# Nanobody mutations against a Streptomyces DUF6415 protein

The target is a DUF6415 family natural product biosynthesis protein from Streptomyces, possibly a single domain of it: MSARETDTTAQPDSLTELIEEGLAAAGILPTHHRVDQLDKQLRVEMDRLLPVVQAQADRLNKGTPDWYLQQRVIDSARRTLQDGPGDGLRSAAMQVRELALQCAALARYADLPGDSQ

The starting binder is a nanobody (VHH), numbered sequentially along its chain: EVQLVESGGGLVQPGGSLRLSCAASGRTFGILYMAWFRQAPGQEREFVAGIDVSDGSTLYADSVRGRFTNSRDNSKNTLYLQMNSLRAEDTAVYYCAALAYDSSRRRPIGGLKDYWGQGTLVTVSS

The site is mostly helical. The binder's CDR3 lies across a hydrophobic patch that includes target Ile19, Leu23, Leu101 and Ala105, bordered by Arg108. CDR2 faces target Arg72, Ser76 and Arg79, while the framework covers target Pro65 and Tyr68. All structures and binding effects here come from computation rather than experiment.

## R107N and L112K

Introduced into the starting design, R107N and L112K are predicted to impair binding. Binder Arg107 has no steady contact to lose, but Leu112 rests against target Ala105 and makes a backbone hydrogen bond to Arg108. The variant cannot be placed reliably, so its contacts are unknown. A positive lysine beside the target's arginine is a plausible cause.

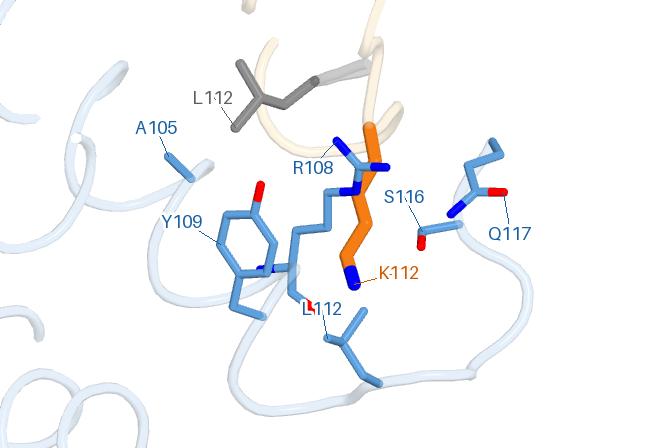
L112K laid onto the earlier pose, with the old side chain gray, the new one orange, and target residues including Ala105, Arg108 and Tyr109 blue. In every panel, a dashed line is a polar contact in that particular model; the text goes by what most predictions agree on, which may be fewer bonds.

## S57G and L99S

Predicted affinity decreases sharply with S57G and L99S. Originally, binder Ser57 grazes target Arg72, and binder Leu99 lightly touches target Leu69, Val73, Arg108 and Tyr109. No dependable pose emerges afterward. Such light contacts hardly explain the loss, though a flexible glycine or the removal of hydrophobic bulk could unsettle the loops.

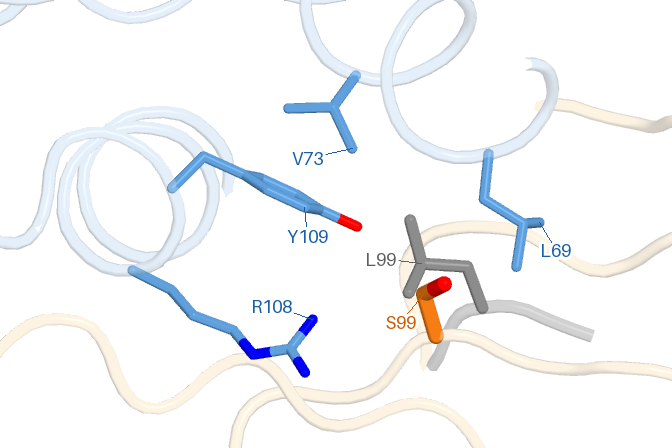
L99S near target Leu69, Val73, Arg108 and Tyr109.

## Y33F and L112I

Y33F with L112I is predicted to improve binding, and this variant becomes the running best. In CDR1, Phe33 keeps the tyrosine's contacts with target Leu69 and Arg72, so these need no hydroxyl. In CDR3, Ile112 retains the backbone hydrogen bond and extends its packing from target Ala105 to Ala104 and Arg108. Binder Phe29 also gains contact with target Arg97. Isoleucine's branching may suit the alanine surface, but neither mutation is tested alone.

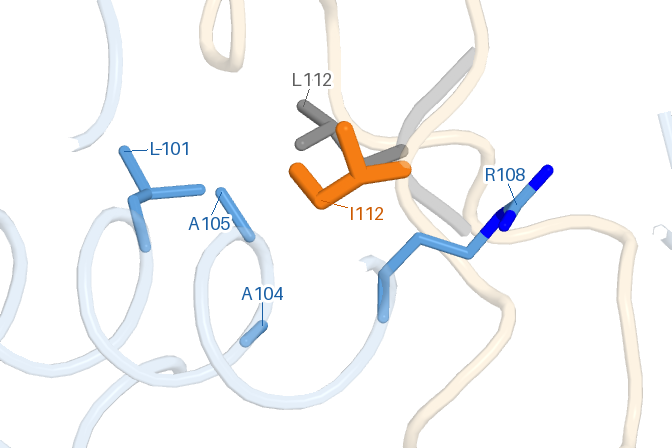
L112I beside target Leu101, Ala104, Ala105 and Arg108.

## P108Y

P108Y is computed to be unfavorable. Binder Pro108, in CDR3, sits against target Thr16 and Glu20, whereas tyrosine finds no stable partner. Binder Asp52 also loses its hydrogen bond to target Ser76. New contacts from binder Ile109 to target Pro12 and from binder Asp114 to target Arg108 apparently do not compensate.

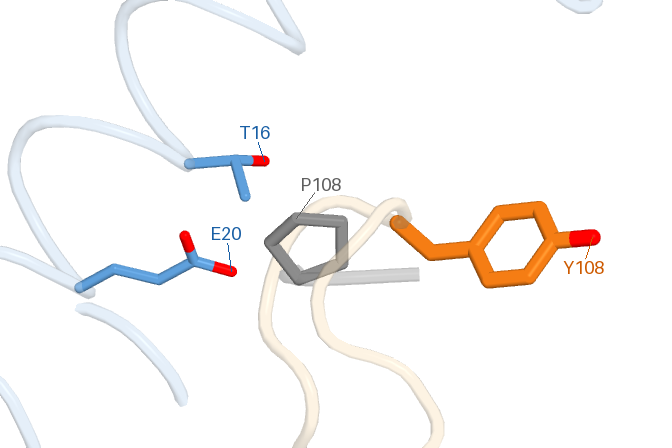
P108Y with target Thr16 and Glu20.

## S57R and Y101D

Together, S57R and Y101D are predicted to weaken binding greatly. Binder position 57 goes from brushing target Arg72 and Arg79 to placing a like charge beside them. Binder Tyr101 covers target Leu23 and Leu101, but aspartate reaches only the latter, and CDR1 loses packing at Phe29 and Leu32. Repulsion and reduced hydrophobic contact may both contribute.

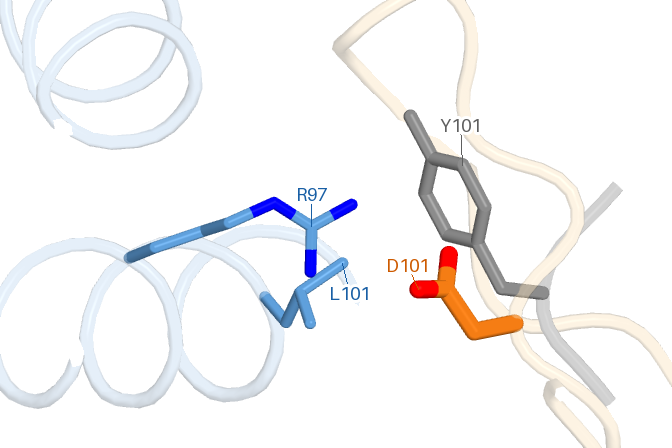
Y101D near target Arg97 and Leu101, with the old binder laid onto the new pose.

## P108L

With P108L, predicted affinity decreases. The pose shifts, and leucine meets target Ala105 and Arg108 instead of the proline's partners, Thr16 and Glu20. Binder Tyr101 trades target Leu101 for Glu20, and binder Ile109 leaves target Ala107. Since tyrosine also fares worse here, the compact, rigid proline may help shape CDR3.

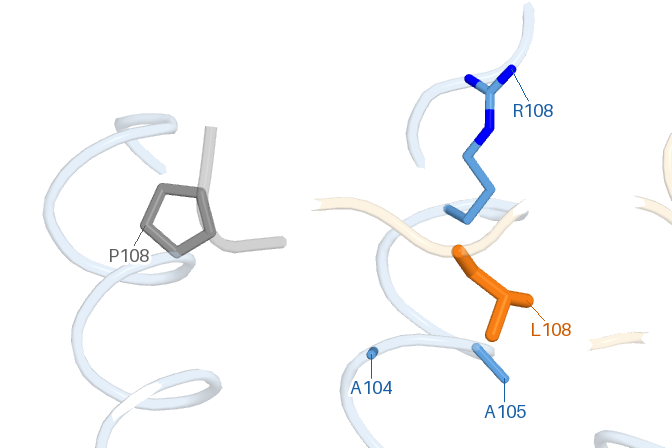
P108L near target Ala104, Ala105 and Arg108, with the old binder laid onto the new pose.

## S54R and I112L

The variant carrying S54R and I112L is inferior by the score. Where binder Ser54 makes only glancing contacts, arginine forms a hydrogen bond to target Thr80 and a salt bridge to Glu98, but also approaches the positive Arg79. Returning binder position 112 to leucine gives up packing against target Ala104 and Arg108. Either drawback could outweigh the new polar contacts.

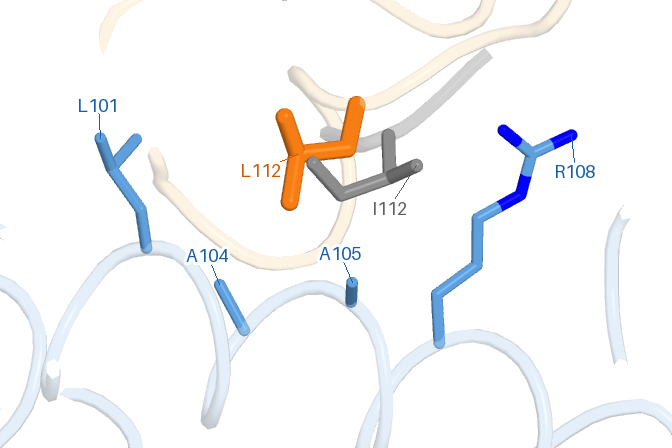
I112L beside target Leu101, Ala104, Ala105 and Arg108.

## D55Y and Y101F

D55Y plus Y101F is predicted to impair binding. Binder Asp55 forms a salt bridge with target Arg79, which tyrosine replaces with packing against the same residue. Binder Phe101 loses the hydroxyl but still covers target Leu23 and Leu101. The contacts do not reveal which mutation is responsible.

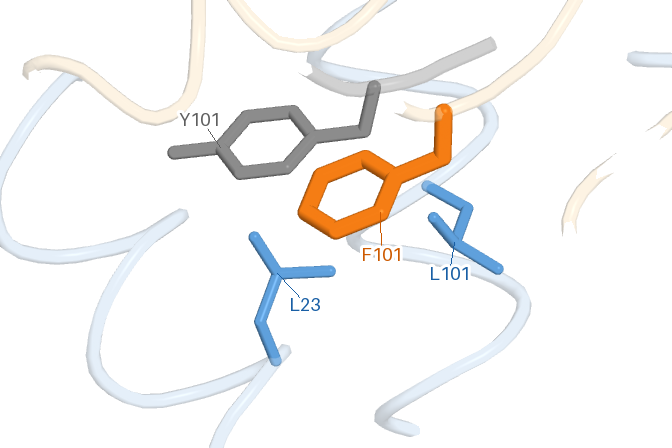
Y101F with target Leu23 and Leu101.

## I112K

On its own, I112K causes a large decrease in predicted affinity. Binder Ile112 fits against target Ala104, Ala105 and Arg108, while the lysine variant has no trustworthy pose. As the earlier L112K pairing suggests, a positive charge seems poorly suited to this nonpolar surface next to an arginine.

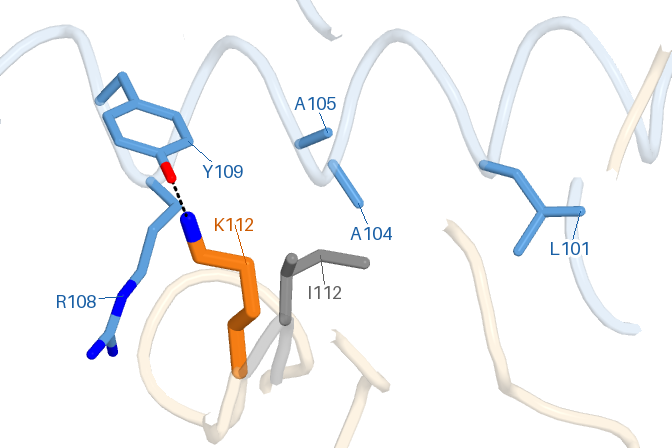
I112K among target Leu101, Ala104, Ala105, Arg108 and Tyr109.

## S54H

S54H leaves predicted affinity essentially unchanged, and the running best keeps serine. Binder Ser54 skims target Ser76, Thr80, Glu98 and Gln102, whereas histidine settles against Glu98. There appears to be room for a ring, although this contact brings no clear benefit.

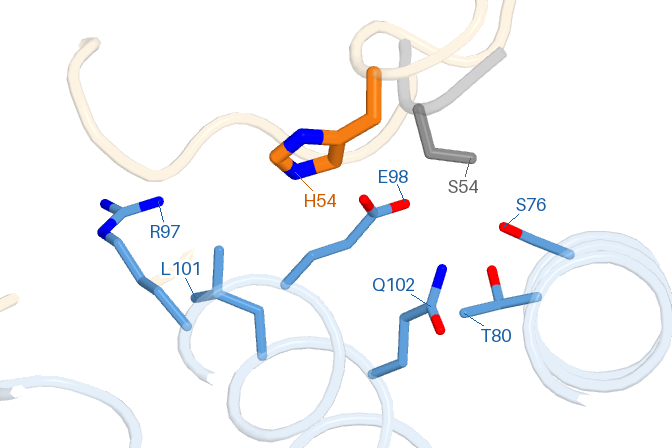
S54H near target Ser76, Thr80, Glu98 and Gln102.

## D55F and R107H

D55F and R107H are predicted to strengthen binding, and both enter the running best. Binder Phe55 gives up the salt bridge to target Arg79 and spreads across Ser76, Arg79 and Thr80, a broader footprint than tyrosine makes. Binder Asp52 also loses its bridge to target Arg79, while binder Ser54 gains a hydrogen bond to target Glu98. Binder position 107 merely exchanges a faint contact with target Ser116 for one with Thr16.

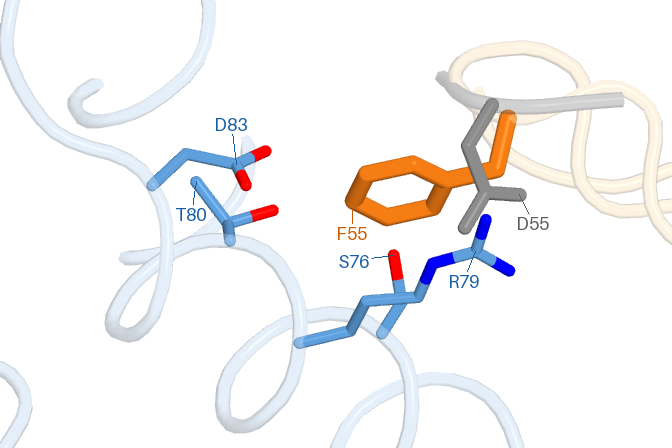
D55F beside target Ser76, Arg79, Thr80 and Asp83.

## H107R

The reversion H107R is computed to be about neutral, so His107 stays. Arginine loses the light touch on target Thr16, while binder Leu32 gains contact with target Gln102. This points to D55F as the source of the preceding gain, perhaps because a flat ring lying along the helix is worth more than an exposed salt bridge.

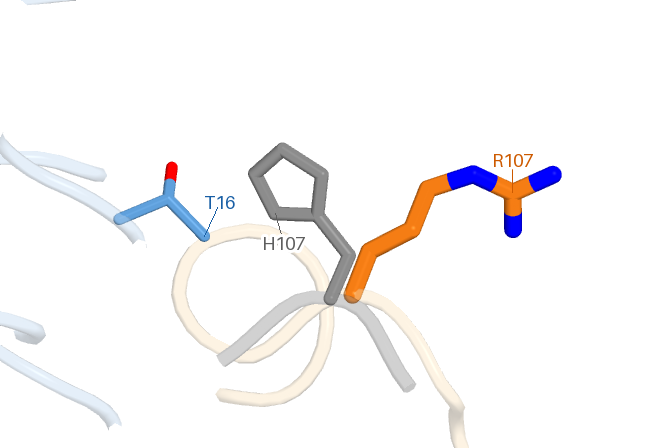
H107R with target Thr16.

## Y101S and I112P

Combining Y101S and I112P is computed to be highly unfavorable. In the running best, these CDR3 residues cover target Leu23, Leu101, Ala104, Ala105 and Arg108, but the variant's placement is too uncertain to assign contacts. Serine removes the aromatic surface, and proline may distort the backbone that bonds to target Arg108. Their effects cannot be separated.

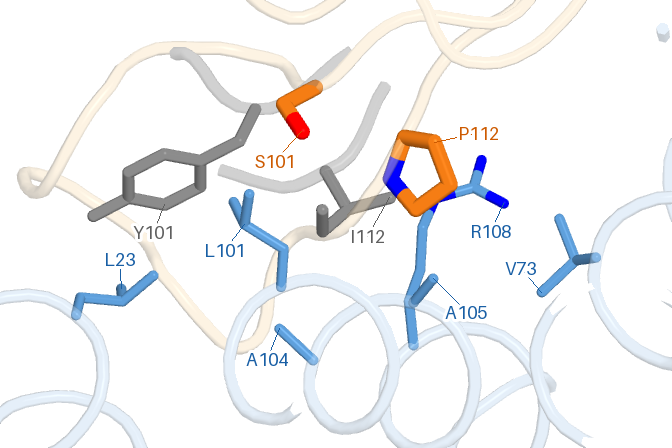
I112P and Y101S near target Leu23, Leu101, Ala104, Ala105 and Arg108.

## S54W

Predicted affinity increases with S54W, which joins the running best. Binder Ser54 touches and hydrogen-bonds to target Glu98. Tryptophan sacrifices that bond but keeps the packing and extends it to Met94 and Gln95. Binder Leu32 and Leu99 also gain contact with target Gln102 and Val73, respectively. The large, uncharged ring probably helps by reaching surface that serine, histidine and arginine miss.

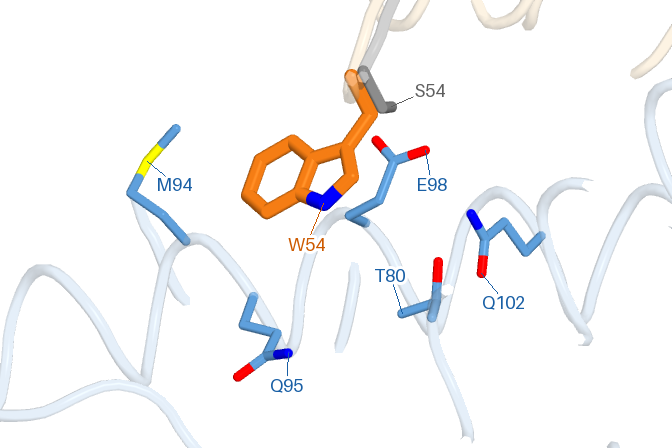
S54W among target Thr80, Met94, Gln95, Glu98 and Gln102.

## Y101D

Y101D alone is predicted to weaken binding. Binder Tyr101 lies against target Leu23 and Leu101, which aspartate only grazes, and binder Leu99 loses its packing with target Val73. A short, charged side chain is probably a poor match for these leucines.

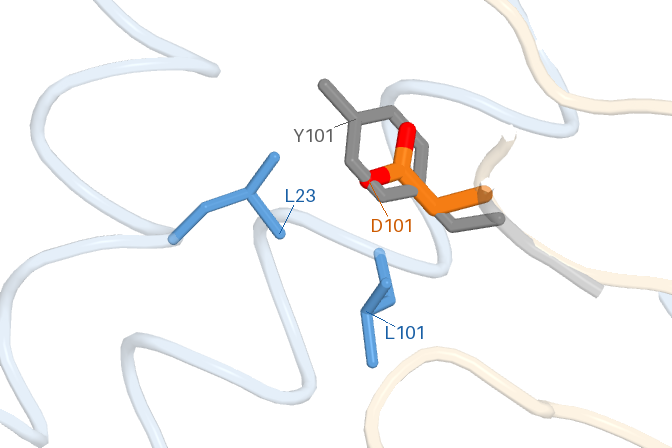
Y101D with target Leu23 and Leu101.

## Y33F, S54W, D55F, R107H and L112I

The best design overall carries these mutations, is far superior to the start by the score, and has a confidently predicted interface.

Its sequence is: EVQLVESGGGLVQPGGSLRLSCAASGRTFGILFMAWFRQAPGQEREFVAGIDVWFGSTLYADSVRGRFTNSRDNSKNTLYLQMNSLRAEDTAVYYCAALAYDSSRRHPIGGIKDYWGQGTLVTVSS

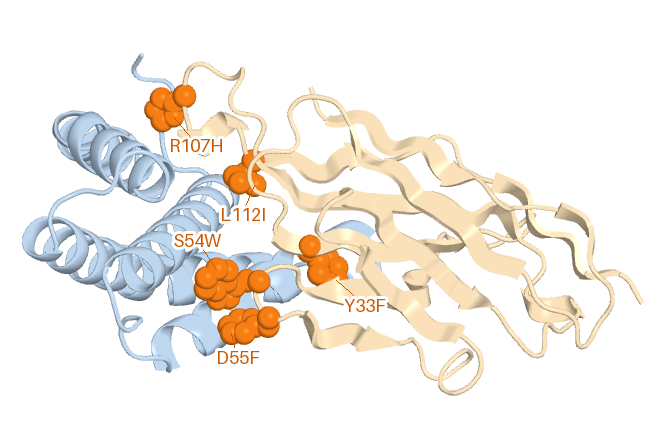
The whole complex, with the target pale blue, the binder pale orange and side chains that differ from the start as orange spheres.

## What the target wants from a binder

In CDR3, the predictions favor hydrophobic coverage: aromatic Tyr101 over target Leu23 and Leu101, Pro108 against target Thr16 and Glu20, and branched Ile112 on target Ala104, Ala105 and Arg108. In CDR2, they favor aromatic rings, with Trp54 reaching target Met94 and Phe55 lying along target Arg79. Binder Phe33, Phe37, Phe47 and Trp116 cover the target helix from Pro65 to Arg72, although the framework positions are untested. Binder position 107 accepts histidine or arginine.

The predictions disfavor lysine at binder position 112, aspartate at 101, and tyrosine or leucine at 108. On the less certain evidence of paired mutations, they also disfavor arginine at 54 or 57 near the target's arginines, tyrosine at 55, glycine at 57, serine at 99 or 101, and proline at 112.